The target is the sulfurtransferase TusE from Clostridia, or possibly one domain of it. The binding site is an almost entirely helical surface that mixes charged side chains with aromatic and aliphatic ones, and the binder is a nanobody.

Target sequence: MLPPVEQREAIKAKAEQRGINLTEDHWRLIEVSYAYYQKHQTICTLRKLIKLSGLEKKRIYQLFPGNPIGEISQITGLPMPKEC

Starting nanobody: QVQLQESGGGLVQAGGSLRLSCAAAGRLDDILRIGWFRQAPGKEREFVGTMGAVLGITYYADSVKGRFIISRDNAKNTVYLQMNSLKPEDTAVYYCAASELASPRAEDFAYWGQGTQVTVSS

This is the structural model for those sequences.
């Protein structure tokens, strides 16, 4: 596993390729997803993202329009859950 | 069931440096952020900075940005606060805290240490 700083830079680079400039709120969602994956070996659901980030659903969709779970999976490299 | 213990406080002259330690024990699996707060006499507890438990992303209060650095030693389950260019207004009891949420708000931190005194003399 890459050192934390290299992981953060890789995520930032992928987000920029997708037109996303990562803010503090984006990183809160990414941190939740990484921690959830480390424990469960799958990316968390939207419900868990809301609960663990402290951000409302509306805000999450503002940060990642369309498919927040899918966008987070793409920029982090974390695998999408096959069945939720 | 998370225990936190601060150490490293003391008396230091203005312009000096000090490193605080926060040793963590217990069930750490669910911890998303570890942070530092401080409380000066007669004032409310103030956010100093936090670090994300997995990616190590740090956030700092404007008053300490550029002077304080949060780091960690995962082998020892210890988080550090390196305080540089200390000022008399940094005098406070410093608390280590941990949260199961990725939120910077103090009310979302469920686990707290007992605090360590830092006194900066002019």
């Amino acid at each position: 596993m890459l050192p934390p700083v290299e992981q953060r830079e890789a995520i930032k680079a992928k987000a920029e390729q997708r037109g996303i400039n990562l803010t503090e709120d984006h990183w809160r969602l990414i941190e939740v997803s990484y921690a959830y994956y480390q424990k469960h070996q799958t990316i968390c659901t939207l419900r868990k993202l809301i609960k663990l980030s402290g951000l409302e659903k509306k805000r999450i969709y503002q940060l990642f329009p369309g498919n927040p779970i899918g966008e987070i999976s793409q920029i982090t490299g974390l695998p999408m859950p096959k069945e939720c | 069931q998370v225990q936190l213990q601060e150490s490293g406080g003391g008396l230091v002259q203005a312009g000096g440096s000090l490193r605080l330690s926060c040793a963590a024990a217990g069930r750490l699996d669910d911890i998303l952020r570890i942070g530092w707060f401080r409380q000066a006499p007669g004032k409310e507890r103030e956010f100093v900075g936090t670090m994300g438990a997995v990616l190590g992303i740090t956030y700092y209060a404007d008053s300490v940005k550029g002077r304080f650095i949060i780091s960690r030693d995962n082998a020892k389950n210890t988080v550090y606060l390196q305080m540089n260019s200390l000022k008399p207004e940094d005098t406070a009891v410093y608390y280590c805290a941990a949260s199961e949420l990725a939120s910077p708000r103090a009310e979302d931190f469920a686990y707290w240490g007992q605090g360590t005194q830092v006194t900066v003399s002019s």

Residues are numbered sequentially along each chain, without an antibody numbering scheme. Nothing here is measured in a lab: the structures and the effect of every change are computed.

At the start, the binder's CDR1 forms salt bridges from Asp30 to target Lys39 and from Arg33 to target Glu31. Its CDR2 residues Val54, Leu55, Ile57 and Tyr59 lie across a patch that includes target Arg8, Glu24, Trp27, Glu31 and Tyr34, while CDR3 reaches target Arg28 and Leu52. This design is the current lead, and each variant is built on and compared with the lead of the moment.

## Aspartate at 102

Does A102D, in CDR3, sacrifice binding strength? Yes, the prediction is weaker binding. The binder's Ala102 hydrogen-bonds through its backbone to target Arg28 and Leu52. Aspartate keeps these bonds and adds packing against target Arg28 and Val32, but brings a negative charge close to target Glu31. Repulsion may outweigh the added contact.

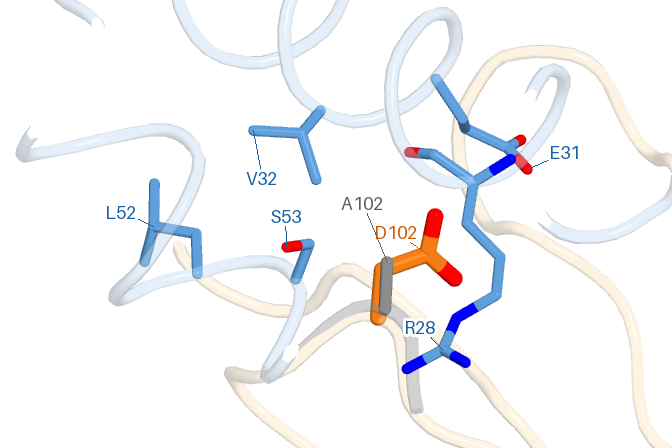
A102D near target Arg28, Glu31, Val32 and Leu52, with the old side chain gray, the new one orange and target residues blue. Dashes in these pictures mark polar contacts in a single prediction; some don't hold up in repeat predictions, and the text doesn't count them.

## Aspartate at 59

Consider Y59D, in CDR2. Does it raise, lower or preserve predicted binding? It lowers it. Tyrosine rests against target Glu24, whereas aspartate gives up that packing and sets one acid beside another, a likely cost. The binder's Ala102 also loses its bond to target Arg28.

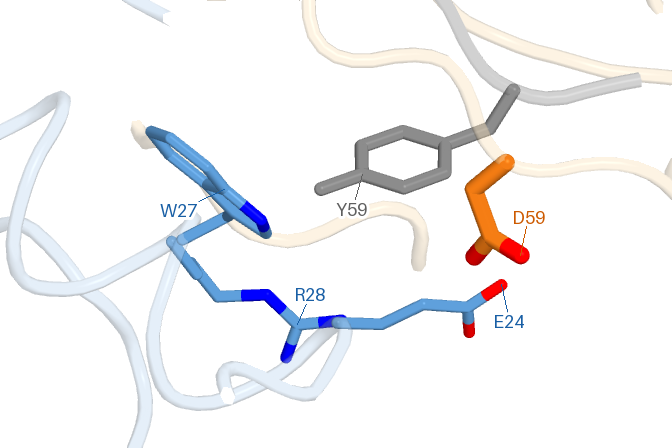
Y59D beside target Glu24, Trp27 and Arg28.

## Phenylalanine at 102

Is A102F expected to increase affinity? No, a large decrease is expected. Alanine's backbone bonds give way to a complex that cannot be modelled reliably. Phenylalanine is uncharged, so the likely trouble is bulk where the loop runs close to the target.

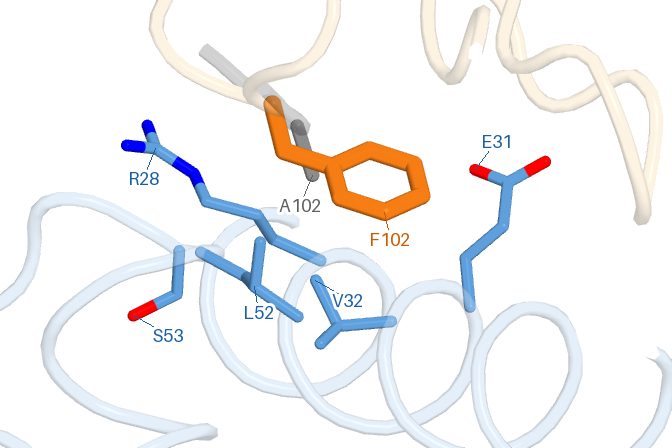
A102F among target Arg28, Glu31, Val32 and Leu52.

## Glutamate at 102

Does A102E cost binding strength? Yes, modelled strength falls. Glutamate retains alanine's backbone bonds and leans on target Arg28, Glu31 and Val32, but its charge, like aspartate's, ends up near Glu31. The results at this position suggest a tight spot that suits a small, neutral residue.

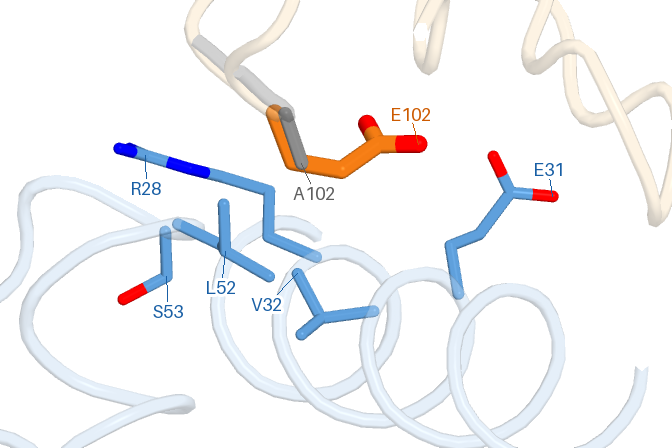
A102E with target Arg28, Glu31, Val32 and Leu52.

## Glutamine at 55

Take L55Q, in CDR2. Is predicted binding raised, lowered or preserved? It is lowered sharply. The binder's Leu55 nestles among target Gln7, Trp27, Glu31 and Tyr34, and its backbone bonds to Arg8. With glutamine, no dependable binding arrangement emerges. A polar amide is probably a poor substitute for a nonpolar side chain that fits this niche.

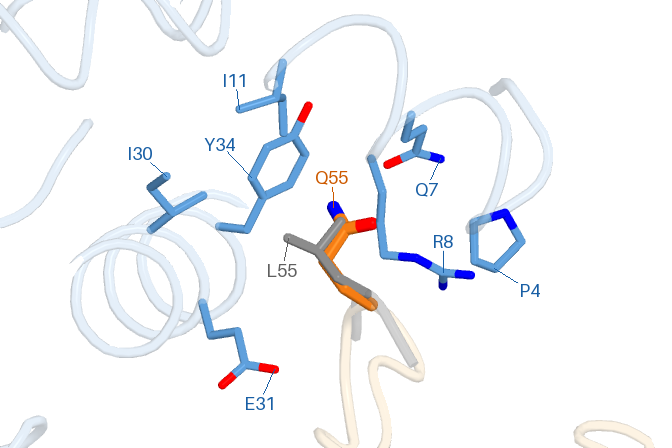
L55Q, laid onto the earlier design's pose, near target Gln7, Arg8, Glu31 and Tyr34.

## Valine at 57

Should I57V, in CDR2, increase affinity? Yes, an increase is expected. Valine meets the same target residues as isoleucine, namely Arg8, Trp27 and Glu31, and the binder's Gly56 gains a backbone hydrogen bond to Arg8. The shorter side chain may let the loop settle closer. This variant becomes the current lead.

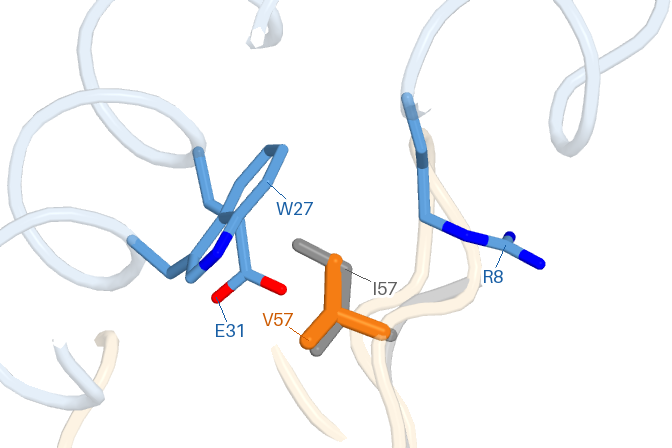
I57V against target Arg8, Trp27 and Glu31.

## Glycine at 110

Is strength sacrificed by A110G, in CDR3? No, predicted strength is roughly preserved. Neither alanine nor glycine keeps up a contact with the target, so the missing methyl group has little to disturb. The lead retains alanine.

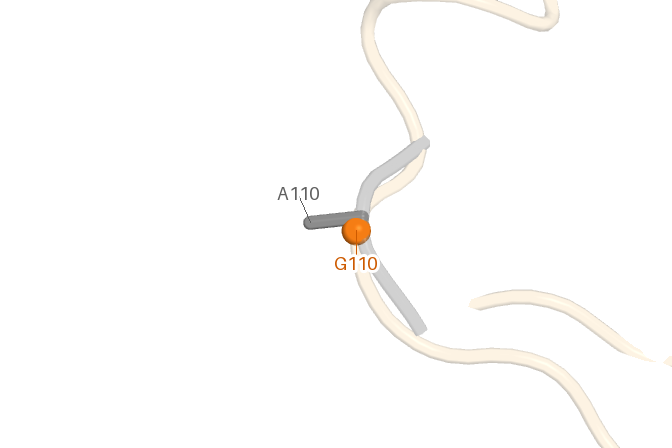
A110G, with no target residue close enough to draw.

## Alanine at 56

Consider G56A, in CDR2. Does computed binding rise, fall or hold? It holds about level. The bond to target Arg8 comes from the backbone, so alanine supplies it just as glycine does. The binder's Tyr59 picks up a hydrogen bond to the backbone of target Glu24, without clear benefit, and the lead is unchanged.

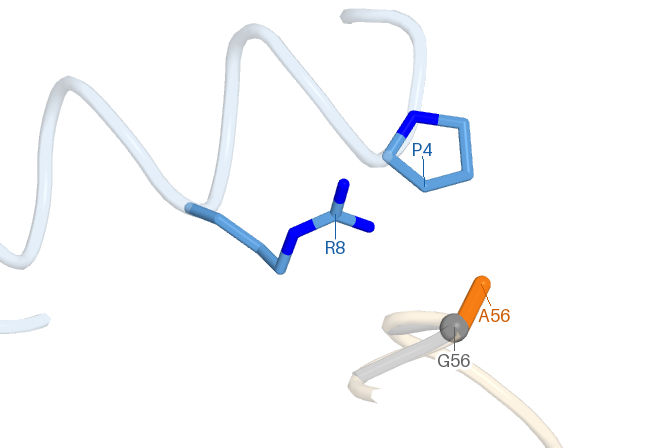
G56A next to target Pro4 and Arg8.

## Positions 29, 56, 101 and 104

Are D29N, G56D, L101P and P104H together expected to increase affinity? No, a steep decrease is expected. In the lead, the binder's Gly56 bonds to target Arg8 and Leu101 packs against target Leu52, while Asp29 and Pro104 only graze the target. The variant has no trustworthy modelled placement. Proline at 101 could distort the backbone beside Ala102, but no single change can be blamed.

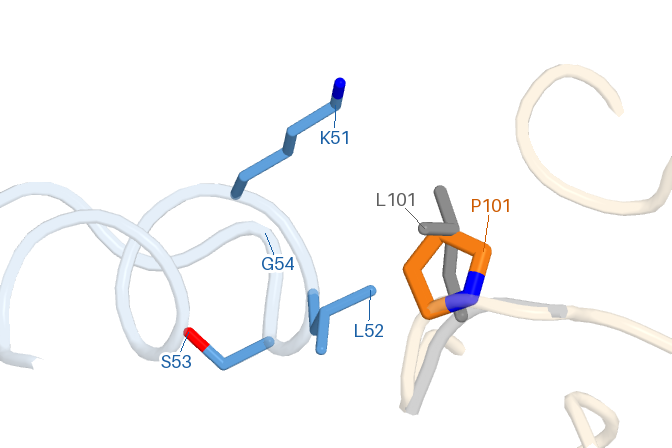
L101P near target Lys51, Leu52, Ser53 and Gly54.

## Positions 30, 32, 55 and 103

Does combining D30W, L32M, L55M and S103E sacrifice strength? Yes, the predicted loss is large. The set replaces the binder's salt-bridging Asp30, its well-packed Leu55 and the lightly touching Leu32 and Ser103. How the variant would dock is too uncertain to trace new contacts. Losing leucine at 55 is a plausible cause, though the other changes may contribute.

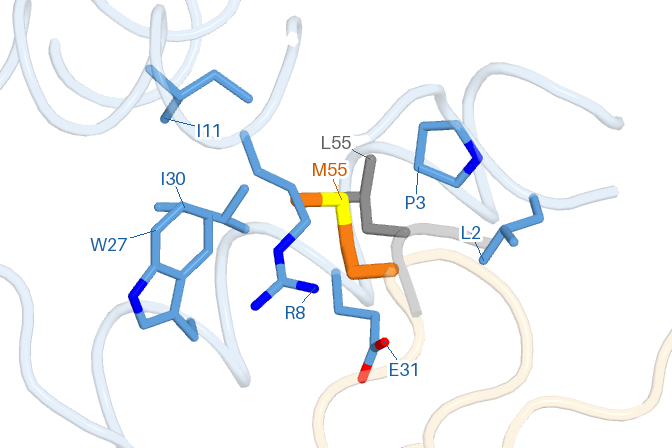
L55M among target Arg8, Ile11, Trp27, Ile30 and Glu31.

## Asparagine at 30

Now take D30N, in CDR1. Does it raise, lower or preserve modelled binding? It preserves it, more or less. The salt bridge to target Lys39 becomes a hydrogen bond, which suggests that a neutral polar partner serves this lysine about equally well. Aspartate stays in the lead.

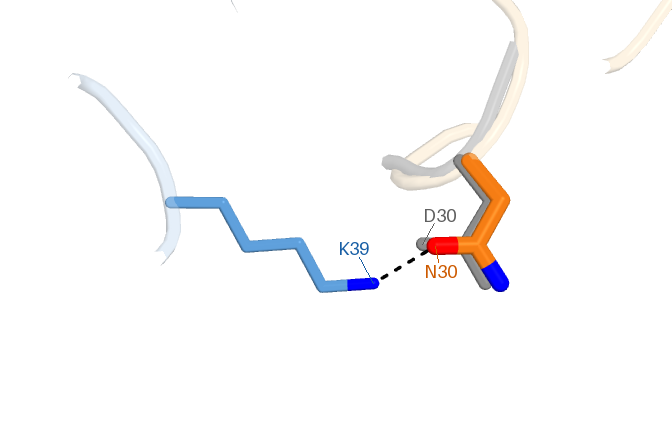
D30N facing target Lys39.

## Tyrosine at 108

Is D108Y, in CDR3, expected to improve affinity? No, a decrease is expected. Neither residue touches the target consistently, so any effect is presumably indirect. The binder's Ala102 loses its bond to target Arg28, although Pro104 now packs there and Val57 gains a backbone bond to target Glu31. The loop may have shifted.

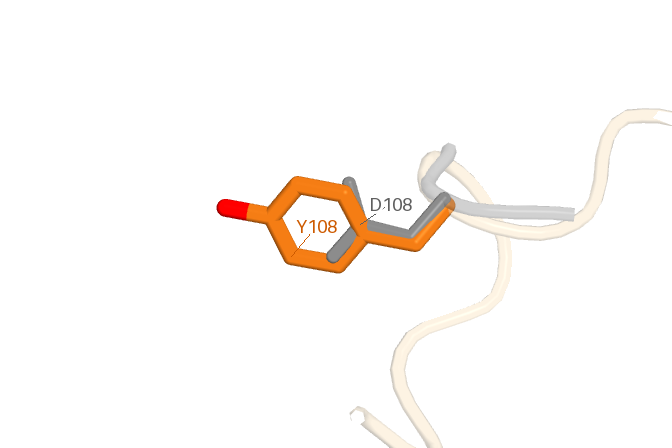
D108Y, with no target residue within drawing range.

## Proline at 32

Does L32P, in CDR1, give up binding strength? Yes, a great deal in the prediction. The binder's Leu32 only brushes target Val32, Ala35 and Leu52, and proline makes no lasting contact. More tellingly, the links from binder Asp30 to target Lys39 and from binder Ala102 to target Arg28 both vanish. Proline restricts the backbone and lacks an amide hydrogen, so it may reshape the loop and displace its neighbors.

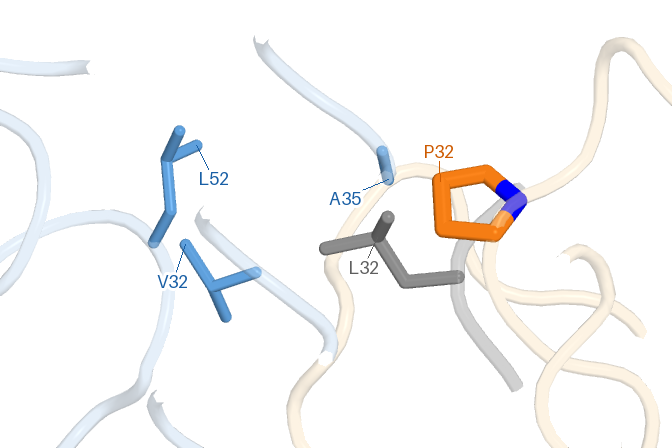
L32P near target Val32, Ala35 and Leu52.

## Positions 56, 57, 101 and 104

Consider G56A, V57N, L101I and P104L together. Do they raise, lower or preserve predicted binding? They raise it. The binder's Asn57 trades valine's packing on target Arg8 and Trp27 for a hydrogen bond to Glu31, and Ala56 touches Arg8 only lightly, without glycine's bond. In CDR3, residue 101 shifts its packing from target Leu52 to Ser53, and residue 104 goes from skimming target Arg28 to resting on Glu24.

The binder's Arg33 also gains a salt bridge to target Glu24, while coming close to the positive Arg28. G56A alone made little difference, but credit cannot be assigned within the set. All four changes enter the current lead.

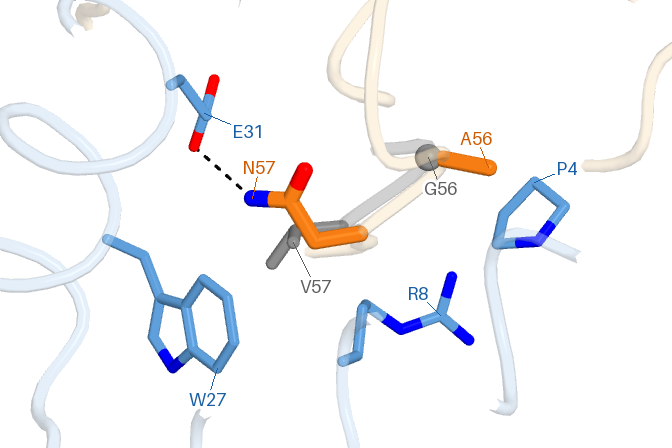
V57N and G56A with target Pro4, Arg8, Trp27 and Glu31.

## Serine at 53

Is A53S, in CDR2, expected to increase affinity? No, essentially no change is expected. Neither the binder's alanine nor the serine engages the target steadily, so the new hydroxyl has no regular partner there. The lead keeps alanine.

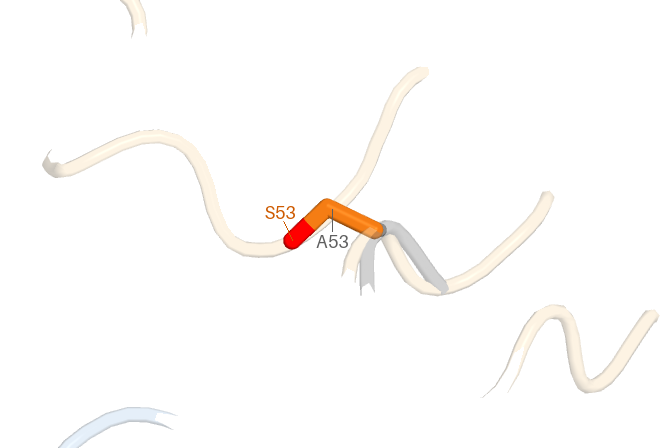
A53S, with no target residue near enough to show.

## Phenylalanine at 33

Does R33F, in CDR1, sacrifice binding strength? No, predicted strength improves. Arginine forms salt bridges to target Glu24 and Glu31 but sits near the like charge of target Arg28. Phenylalanine abandons the bridges and packs against Arg28 instead. Exposed salt bridges often contribute little, so replacing repulsion with packing may be the better bargain.

CDR2 adjusts too: the binder's Leu55 gains packing and a backbone bond with target Glu31, while Asn57 loses its bond there and settles against target Arg8. This variant is now the current lead.

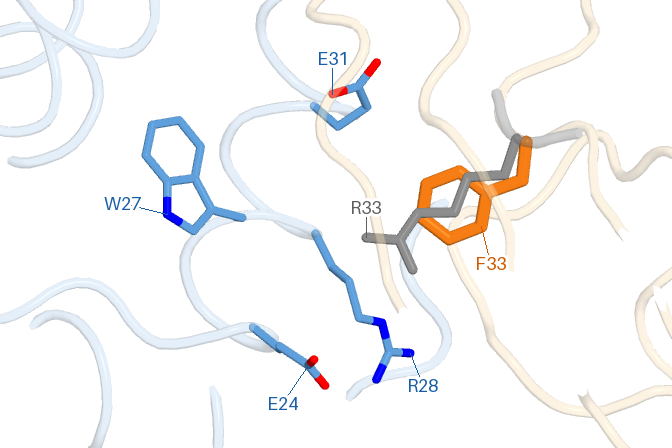
R33F among target Glu24, Trp27, Arg28 and Glu31.

## Asparagine at 52

Consider G52N, in CDR2. Does modelled binding rise, fall or hold? It falls steeply. The binder's Gly52 only just reaches target Glu31, yet asparagine leaves no convincing bound arrangement. So slight a contact does not explain the loss; perhaps there is no room for a side chain, or the loop needs glycine's flexibility.

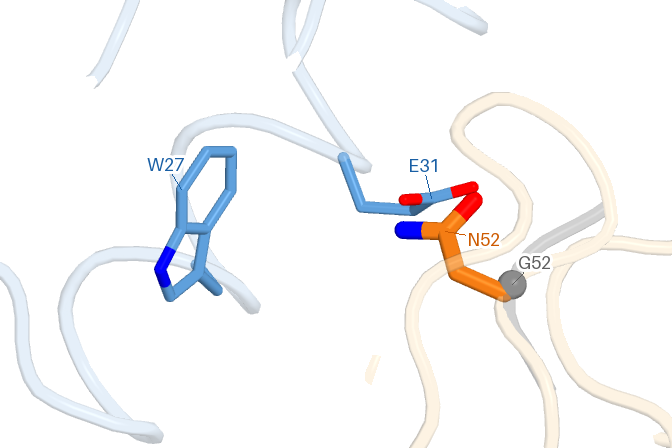
G52N, laid onto the earlier design's pose, near target Trp27 and Glu31.

## Tyrosine at 55

Is L55Y expected to increase affinity? No, a large decrease is expected. Tyrosine keeps leucine's backbone bonds and its packing on target Ile30, Glu31 and Tyr34. It leaves Gln7 but reaches Pro4, Arg8, Ile11 and Trp27, while the binder's Asn57 loses its packing on target Arg8. The broader contact does not account for the drop. Along with the glutamine result, it suggests that this niche favors leucine's particular size and nonpolar character.

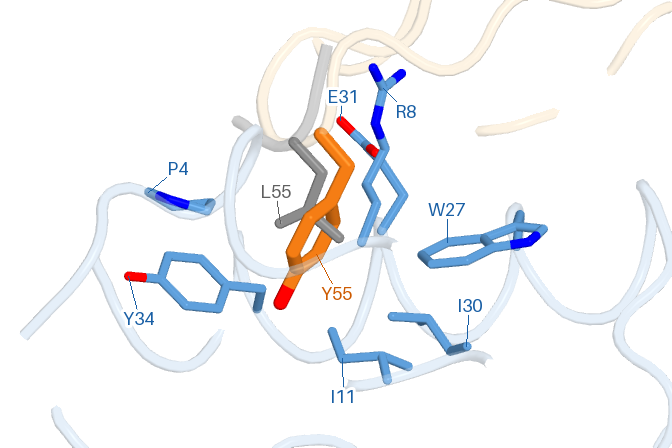
L55Y surrounded by target Arg8, Ile11, Trp27, Ile30, Glu31 and Tyr34.

## Positions 53, 56, 57 and 104

Do A53S, A56G, N57I and L104P together sacrifice strength? Yes, computed strength declines. The binder's Ser53 gains a backbone bond to target Glu31, and Ile57 packs on target Arg8 and Trp27 as asparagine does. However, Gly56 lacks alanine's bond to target Arg8, residue 104 drifts from target Glu24 toward Arg28, and the binder's Phe33 no longer packs on Arg28. The lost contacts may explain the decline, but the changes cannot be separated, and none is kept.

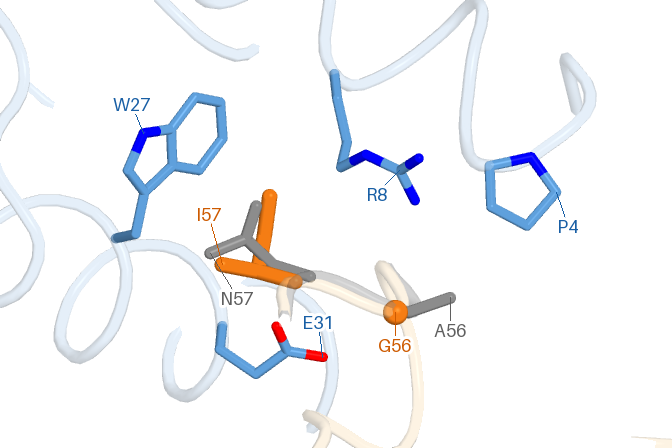
N57I and A56G beside target Pro4, Arg8, Trp27 and Glu31.

## The resulting design

The best design overall carries R33F, G56A, I57N (by way of valine), L101I and P104L. It is predicted to bind far better than the starting nanobody, with a confidently modelled interface.

Final nanobody: QVQLQESGGGLVQAGGSLRLSCAAAGRLDDILFIGWFRQAPGKEREFVGTMGAVLANTYYADSVKGRFIISRDNAKNTVYLQMNSLKPEDTAVYYCAASEIASLRAEDFAYWGQGTQVTVSS

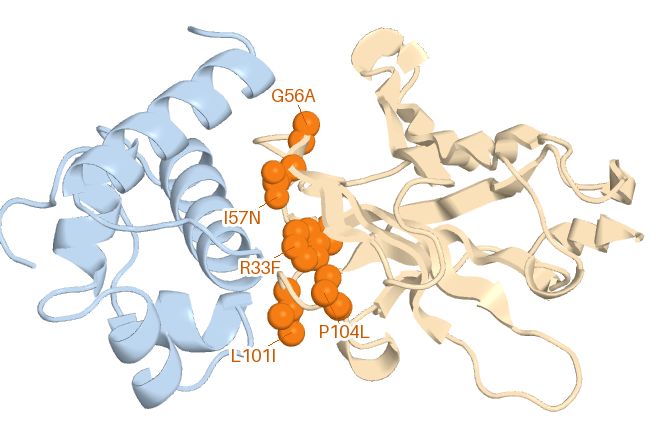
The whole final complex, with the target pale blue, the binder pale orange and side chains that differ from the start as orange spheres.

## What the predictions favor

CDR2 carries much of the modelled interface. The predictions favor leucine at binder position 55, against target Gln7, Ile30, Glu31 and Tyr34, with neighboring Val54 on target Tyr34, Ala35 and Gln38, and backbone bonds from this stretch to target Arg8 and Glu31. Binder position 57 does well with a compact side chain near target Arg8 and Trp27: valine on its own, or asparagine alongside other changes.

Around target Arg28, they favor aromatic packing from the binder's Phe33 and Tyr59, and a small, neutral Ala102 whose backbone bonds to target Arg28 and Leu52. Next door, binder Ile101 rests on target Ser53. Target Lys39 accepts either an acid or an amide at binder position 30.

They disfavor like charges near target Glu24, Glu31 and probably Arg28, bulk at binder position 102, and glutamine or tyrosine at 55. Binder residues with little direct contact also deserve care, since replacing Gly52 with asparagine, Leu32 with proline or Asp108 with tyrosine weakens predicted binding, probably by disturbing the loops that hold the contacting residues in place.